Client: My target is DRJ52_04090, a UPF0235 protein from a Thermoprotei archaeon, and my binder is a nanobody.

The target sequence is: MANYLIEDRDGVFLKVMVKSRAKANRIVGVEGDYLVVEIAAPPTAGRANTELLKFLRKELGVSQIAIIRGMRSRDKILFLRDADPAKVREAIEKILGESS

The starting nanobody is: QVQLVESGGGSVQAGGSLRLSCAASGSVSRIFTVGWFRQAPGKEREGVAALMKRFGDTYYANSVKGRFTVSLDNAKNTVYLQMNSLKPEDTALYYCAADVKRRRINLDPSKYDYWGQGTQVTVSA

The two are predicted to dock like this:
């Protein structure tokens, strides 16, 4: 099974692969150990990063999320501070099950 | 309950090299980032280099980039600072520090929770 979610004492790390310039923001699937997220923004000037964080805060119901690796890469690690790993996993799996 | 012990300081002529070690003990699994800092006489403590223990990412101050390399020996819980092409301006007391609370790499000393006692590096012309 893909391991895009890593539990941490203070929250959750998510490994994401961002596909920018999409028509809409979506969690679309898994490639390798990465959750694939489409973002309706260009990758320049931090716009895709800003949109990604806003989208995932809303979609996953988390308030504190930051990019900790891959600021300038499509392959990123995010930290969701204080997030419950079980609830985040459940939310993602529901989204992916509905898209299958 | 993290303890940090620096070693490897000393005197060297300009152009020389030194390797500093930062041995961590105690609750080492709590450490997310190890940072190297330095303080010259009459100056404020400044960030030199940092390493994210879990993911291996590194960050360097512009003044040392290309000359200094930070690395980790996970088995020994020891972080190294390899200092090459040393200059008299690198003369300082060097500290390692550990961040256990944040999940971001940083060169701001106020963001670090545990500190070593320091090791002196002296670079003569």
């Amino acid at each position: 099974m893909a391991n895009y979610l890593i539990e941490d004492r203070d929250g959750v790390f998510l490994k994401v692969m961002v596909k920018s310039r999409a028509k809409a923001n979506r969690i679309v699937g898994v490639e390798g150990d990465y959750l694939v997220v489409e973002i309706a923004a260009p990758p320049t000037a931090g716009r895709a990063n800003t949109e990604l964080l806003k989208f995932l805060r809303k979609e996953l119901g988390v308030s504190q999320i930051a990019i900790i690796r891959g600021m300038r890469s499509r392959d990123k690690i995010l930290f969701l501070r204080d997030a419950d790993p079980a609830k985040v996993r459940e939310a993602i799996e529901k989204i992916l099950g509905e898209s299958s | 309950q993290v303890q940090l012990v620096e070693s490897g300081g000393g005197s060297v002529q300009a152009g020389g090299s030194l390797r500093l070690s930062c041995a961590a003990s105690g609750s080492v699994s709590r450490i997310f980032t190890v940072g190297w800092f330095r303080q010259a006489p009459g100056k404020e403590r400044e960030g030199v280099a940092a390493l994210m223990k879990r993911f291996g990412d590194t960050y360097y101050a512009n003044s040392v980039k290309g000359r200094f390399t930070v690395s980790l020996d996970n088995a020994k819980n020891t972080v190294y600072l390899q200092m090459n092409s040393l200059k008299p301006e690198d003369t300082a007391l060097y500290y390692c520090a550990a961040d256990v609370k944040r999940r971001r790499i940083n060169l701001d000393p106020s963001k670090y929770d545990y500190w070593g006692q320091g090791t002196q590096v002296t670079v003569s012309a």

What is the site like?

Consultant: Its strands carry the hydrophobic Ile6, Phe13, Ile67, Ile68, Ile77 and Phe79, along with the basic Lys15, Arg69 and Arg81. A loop adds Asp8, Arg9 and Asp10. All structures and binding outcomes here are model predictions, with nothing measured in an assay. Nanobody residues are numbered sequentially, and each round is compared with the template, the best design so far.

Client: Round 1 mutates the nanobody with Phe32→Leu in CDR1 and Phe55→Tyr in CDR2. What happens?

Consultant: The pair is predicted to weaken binding. One mutation removes an aromatic ring and the other adds a hydroxyl to one. Neither the starting nanobody nor this variant has a reliable placement on the target, so contacts cannot apportion the loss.

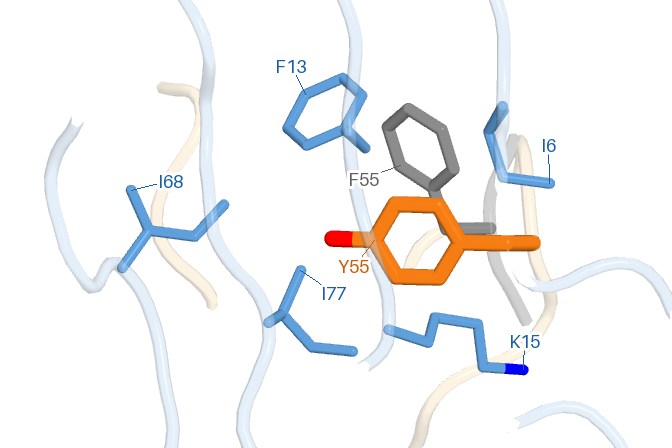
Phe55→Tyr near target Ile6, Phe13 and Ile77, with the old binder laid onto the new pose, the old side chain gray, the new one orange and target residues blue. In every panel, a dashed line is a polar contact in that particular model; only those that persist from model to model count as bonds in the text.

Client: Round 2 combines Phe32→Leu with Val100→Ser in CDR3.

Consultant: This is also a poorer predicted binder. Serine puts a small polar group in place of a hydrophobic branch, but the pose remains uncertain and its effect cannot be separated from the leucine's.

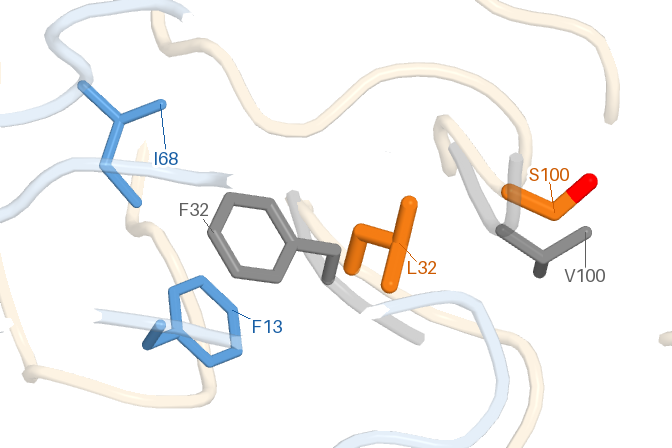
Phe32→Leu and Val100→Ser, with target Phe13 and Ile68.

Client: What about round 3, Arg54→Val and Asp57→Gly, both in CDR2?

Consultant: Predicted binding is about unchanged, so the template stays. Two charged side chains go, and neither replacement keeps a consistent contact with the target. Both charges may be dispensable here, or the effects may cancel.

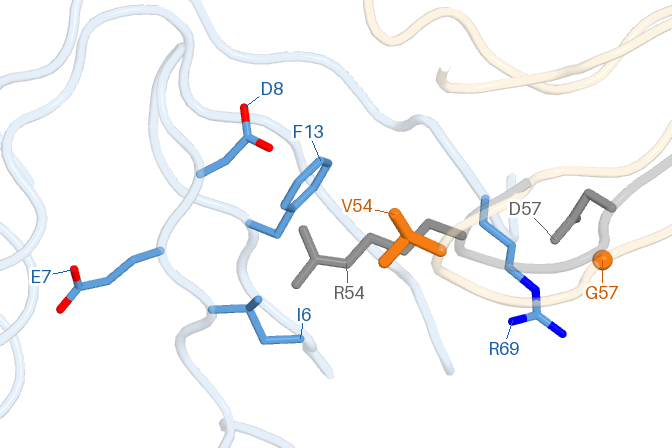
Arg54→Val and Asp57→Gly, with target Asp8, Phe13 and Arg69.

Client: Round 4 is Lys111→Gln in CDR3.

Consultant: The mutation is computed to be roughly neutral and is not kept. The binding mode is unresolved with either residue, and nothing suggests that this positive charge matters.

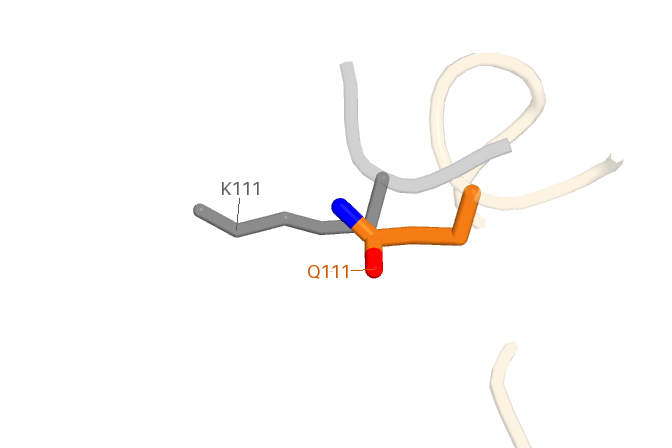
Lys111→Gln, with no target residue close enough to draw.

Client: In round 5, Phe55→Arg comes with Arg102→Lys in CDR3.

Consultant: Together they are expected to reduce affinity. Position 55 trades a hydrophobic ring for a charge, while 102 stays positive but loses its flat guanidinium group. With no dependable pose, either could be responsible.

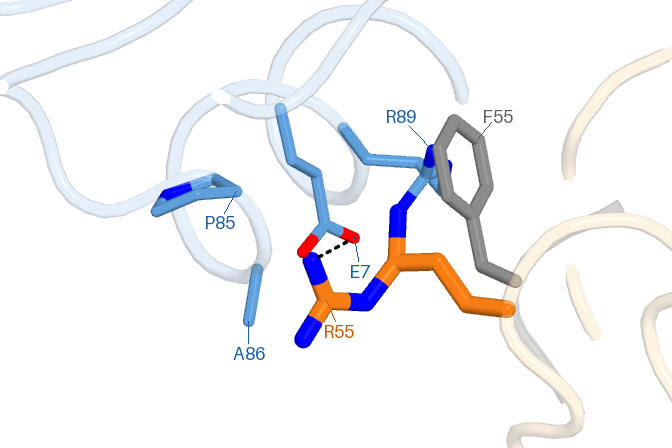
Phe55→Arg, with target Glu7, Pro85 and Arg89 and the old binder laid onto the new pose.

Client: And Phe32→Arg alone, in round 6?

Consultant: That is computed to be unfavorable. There are no trustworthy contacts to explain it, though a flexible, charged side chain may be a poor substitute for a hydrophobic ring here.

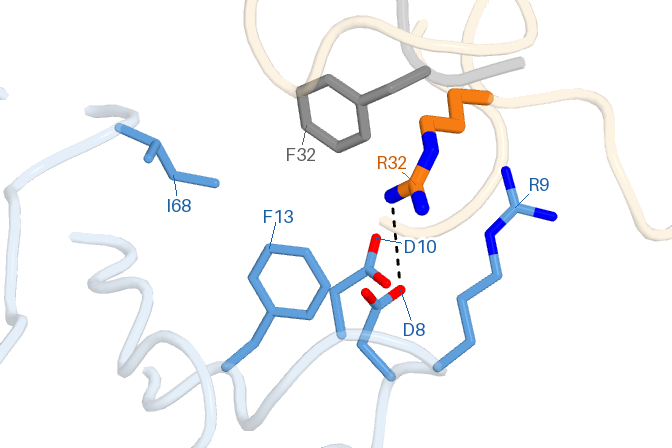
Phe32→Arg, with target Asp8, Arg9, Asp10, Phe13 and Ile68.

Client: Round 7 takes Phe32→Leu by itself.

Consultant: It is predicted to impair binding, so it could have contributed to the losses in rounds 1 and 2. The pose is still unsettled. Since both leucine and arginine fall short, I infer that position 32 needs the ring's size or flat shape as well as hydrophobicity.

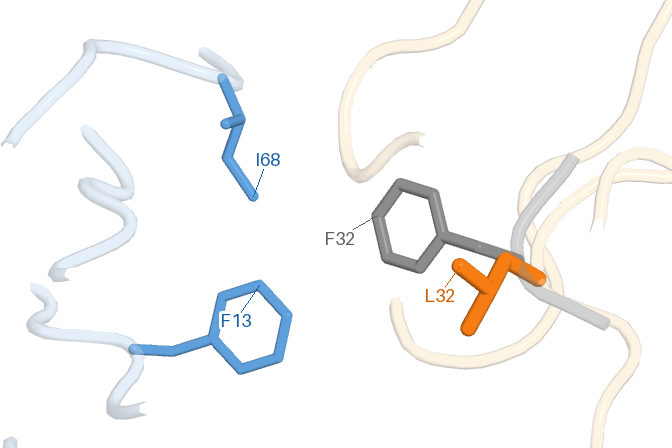
Phe32→Leu, with target Phe13 and Ile68.

Client: How does round 8, Phe55→Ile, fare?

Consultant: The variant is a poorer predicted binder, again without a clear placement. Isoleucine is hydrophobic, but it is smaller and branches near the backbone, so it may not cover the surface that a ring can.

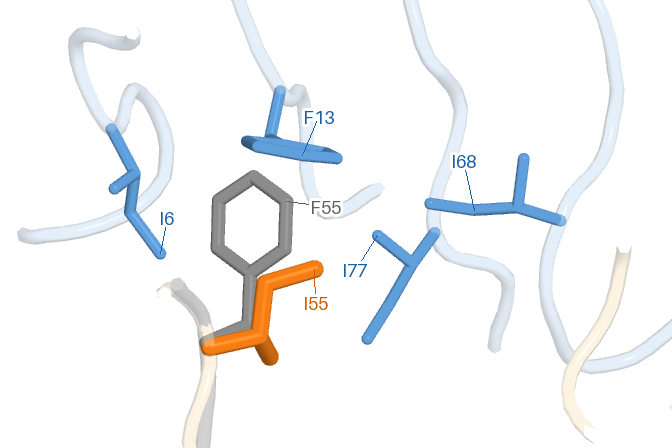
Phe55→Ile, with target Ile6, Phe13, Ile68 and Ile77 and the old binder laid onto the new pose.

Client: Round 9 puts an acid there, Phe55→Glu.

Consultant: Glutamate is expected to reduce affinity. No credible contacts emerge, but a carboxylate is costly to take out of water and offers little of the ring's nonpolar surface.

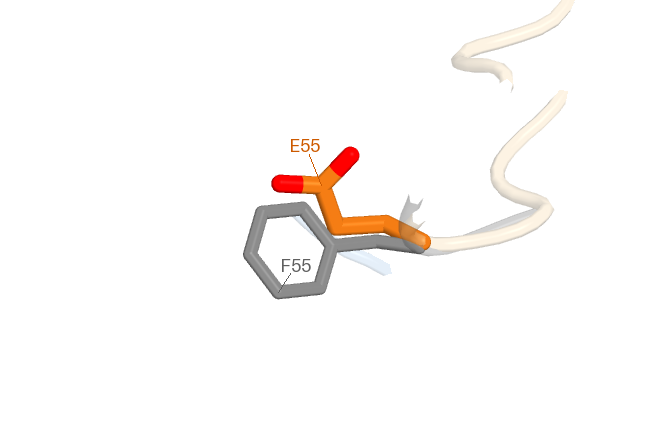
Phe55→Glu, with the old binder laid onto the new pose and no target residue close enough to draw.

Client: Round 10 removes the side chain with Phe55→Gly.

Consultant: This too is computed to be unfavorable, and the pose stays undefined. Glycine adds flexibility but no charge or bulk, which suggests that losing the phenyl ring is a cost common to these replacements. The starting nanobody remains the template.

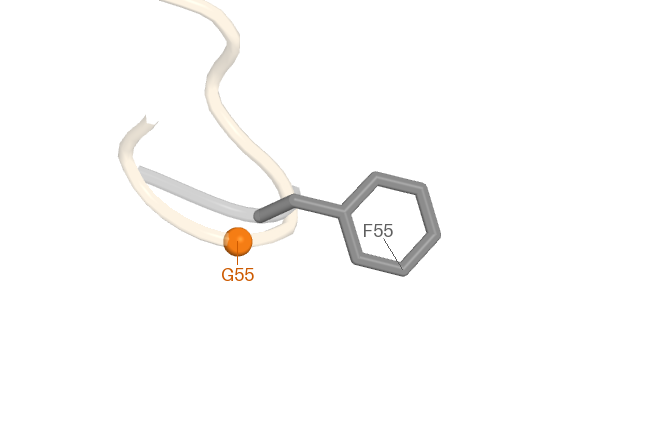
Phe55→Gly, with the old binder laid onto the new pose and no target residue close enough to draw.

Client: Round 11 is Arg54→Tyr, next door in CDR2.

Consultant: It is predicted to strengthen binding and becomes the template. Tyr54 has no persistent target contact at this stage, so contacts do not explain the gain. Valine here gave no improvement in round 3, hinting that tyrosine offers more than removal of a charge, although that round also changed position 57.

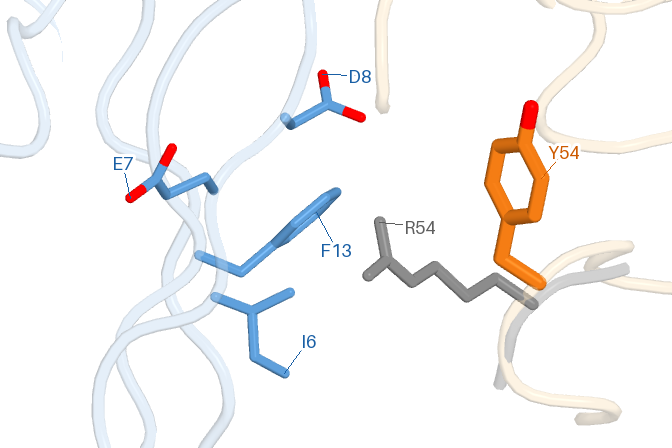
Arg54→Tyr, with target Ile6, Glu7, Asp8 and Phe13.

Client: On that template, round 12 makes Thr33→Leu in CDR1.

Consultant: Leucine is expected to enhance affinity and is carried forward. Neither it nor the threonine consistently touches the target. Elsewhere, nanobody Phe55 now rests against target Ile6, while nanobody Asp57 loses its packing with target Arg69. The larger, nonpolar leucine may act indirectly, by adjusting how CDR2 sits.

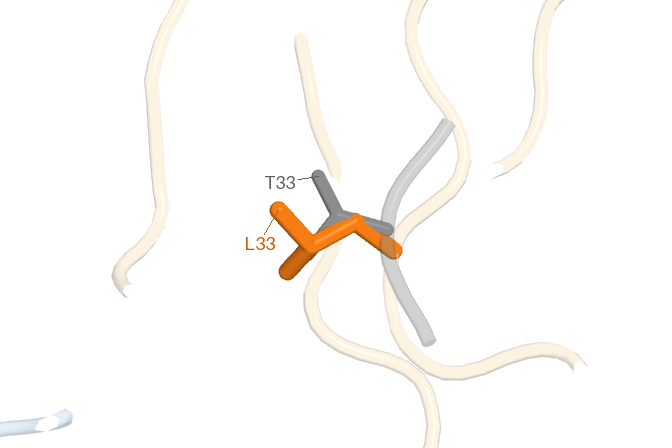
Thr33→Leu, with no target residue close enough to draw.

Client: Round 13 changes CDR3 with Arg103→Ile and Arg104→Pro.

Consultant: The pair is predicted to improve binding, and both enter the template. Ile103 only grazes target Ile68, as the arginine did. Arg104 lay against target Ile68 and Met71, and Pro104 keeps just the Ile68 contact. Nanobody Met52 also settles against that isoleucine, while Phe55 leaves it.

Nonpolar side chains plausibly suit this hydrophobic spot better than two charges, and proline may stiffen the loop. Neither mutation appears alone, so neither can take the credit.

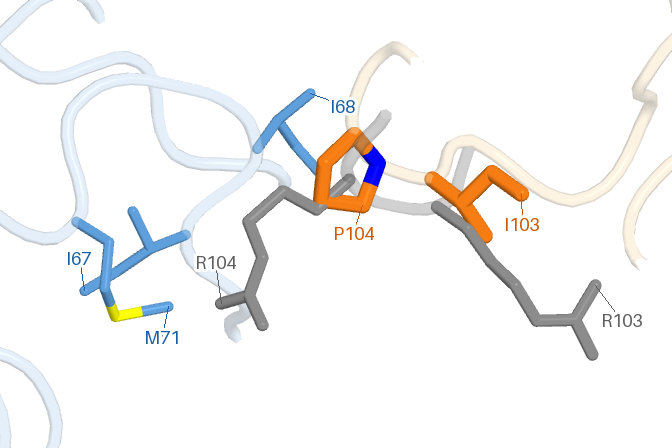
Arg103→Ile and Arg104→Pro, with target Ile67, Ile68 and Met71.

Client: Round 14 pairs Arg30→Thr with Phe32→Leu in CDR1.

Consultant: The result is a much poorer predicted binder. In the template, nanobody Arg30 lies against target Arg9 despite their like charges, and nanobody Phe32 nestles against target Phe13 and Ile68. After the mutations, the model can no longer place the nanobody reliably.

Any relief of charge repulsion seems to be outweighed by lost packing. Leucine was already unfavorable in the round 7 prediction, which makes it a likely contributor, but the threonine's own effect is unknown.

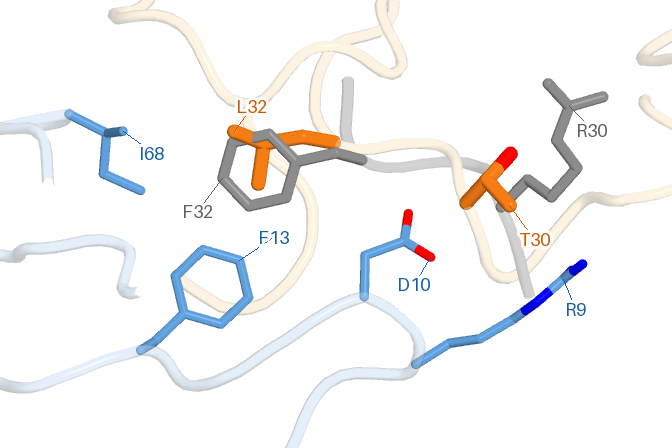
Arg30→Thr and Phe32→Leu, with target Arg9, Asp10, Phe13 and Ile68.

Client: What does Asp57→Tyr in CDR2 do in round 15?

Consultant: Predicted affinity stays about level, and the template keeps its aspartate. That residue now forms a salt bridge with target Arg69, whereas tyrosine lies against target Arg69 and Ile77. The new packing may roughly repay the lost charge pair. Together with the glycine in round 3, this suggests a tolerant position.

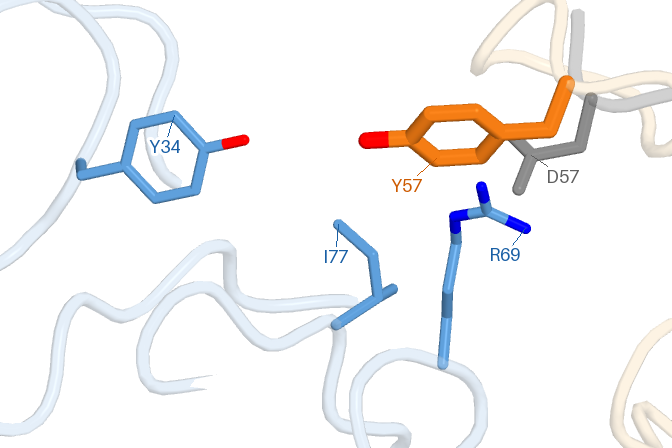
Asp57→Tyr, with target Tyr34, Arg69 and Ile77.

Client: Round 16 is Phe55→Asp.

Consultant: It is predicted to weaken binding severely. In the template, nanobody Phe55 sits among target Ile6, Phe13, Lys15 and Ile77, and with aspartate the pose becomes unreliable. A short, charged side chain probably cannot cover this largely hydrophobic patch, even with a lysine nearby. A need for a closely fitting nonpolar ring would also fit the earlier losses at this position.

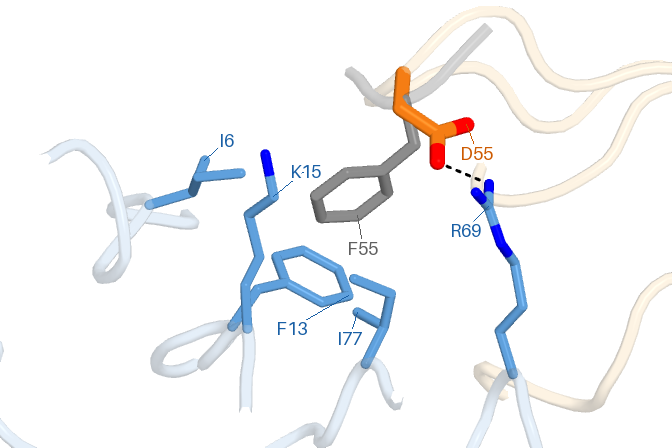
Phe55→Asp, with target Ile6, Phe13, Lys15, Arg69 and Ile77.

Client: Which design is best overall?

Consultant: The round 13 template, carrying Thr33→Leu, Arg54→Tyr, Arg103→Ile and Arg104→Pro. It is a far better predicted binder than the starting nanobody, and its interface is modelled with confidence.

Its sequence is: QVQLVESGGGSVQAGGSLRLSCAASGSVSRIFLVGWFRQAPGKEREGVAALMKYFGDTYYANSVKGRFTVSLDNAKNTVYLQMNSLKPEDTALYYCAADVKRIPINLDPSKYDYWGQGTQVTVSA

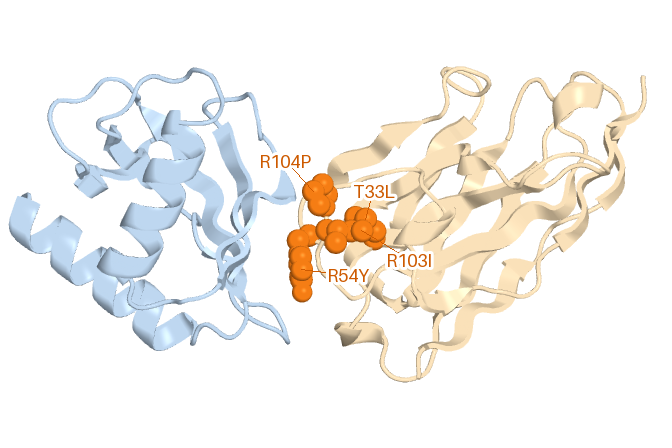
The whole final complex, with the target pale blue, the binder pale orange and the side chains that differ from the start as orange spheres.

Client: So what does this target want from a binder?

Consultant: The predictions favor aromatic rings over its hydrophobic strands. Nanobody Phe32 meets target Phe13 and Ile68, and nanobody Phe55 covers target Ile6, Phe13, Ile77 and Lys15. In the final model, nanobody Tyr54 also lies against target Phe13 and Asp8 and hydrogen-bonds to the aspartate, a good use of a ring with a polar tip. Nanobody Met52 and Pro104 add nonpolar contact with target Ile68. Leucine at nanobody position 33 and the Ile103–Pro104 pair are favored, the leucine apparently as indirect support.

Polar contacts surround this core. Nanobody Arg102 forms salt bridges with target Asp8 and Asp10 while resting against target Phe13 and Phe79, which suggests keeping a long, basic side chain there. Nanobody Ser29 hydrogen-bonds to target Arg9, and nanobody Lys101 makes a backbone hydrogen bond with target Arg81. None of these three is mutated alone, so their importance is inferred from the structure. Nanobody position 57 accepts either an acid or a tyrosine beside target Arg69.

Above all, the predictions argue against giving up the phenylalanines at nanobody positions 32 and 55, whether for a charged residue or a smaller hydrophobic one.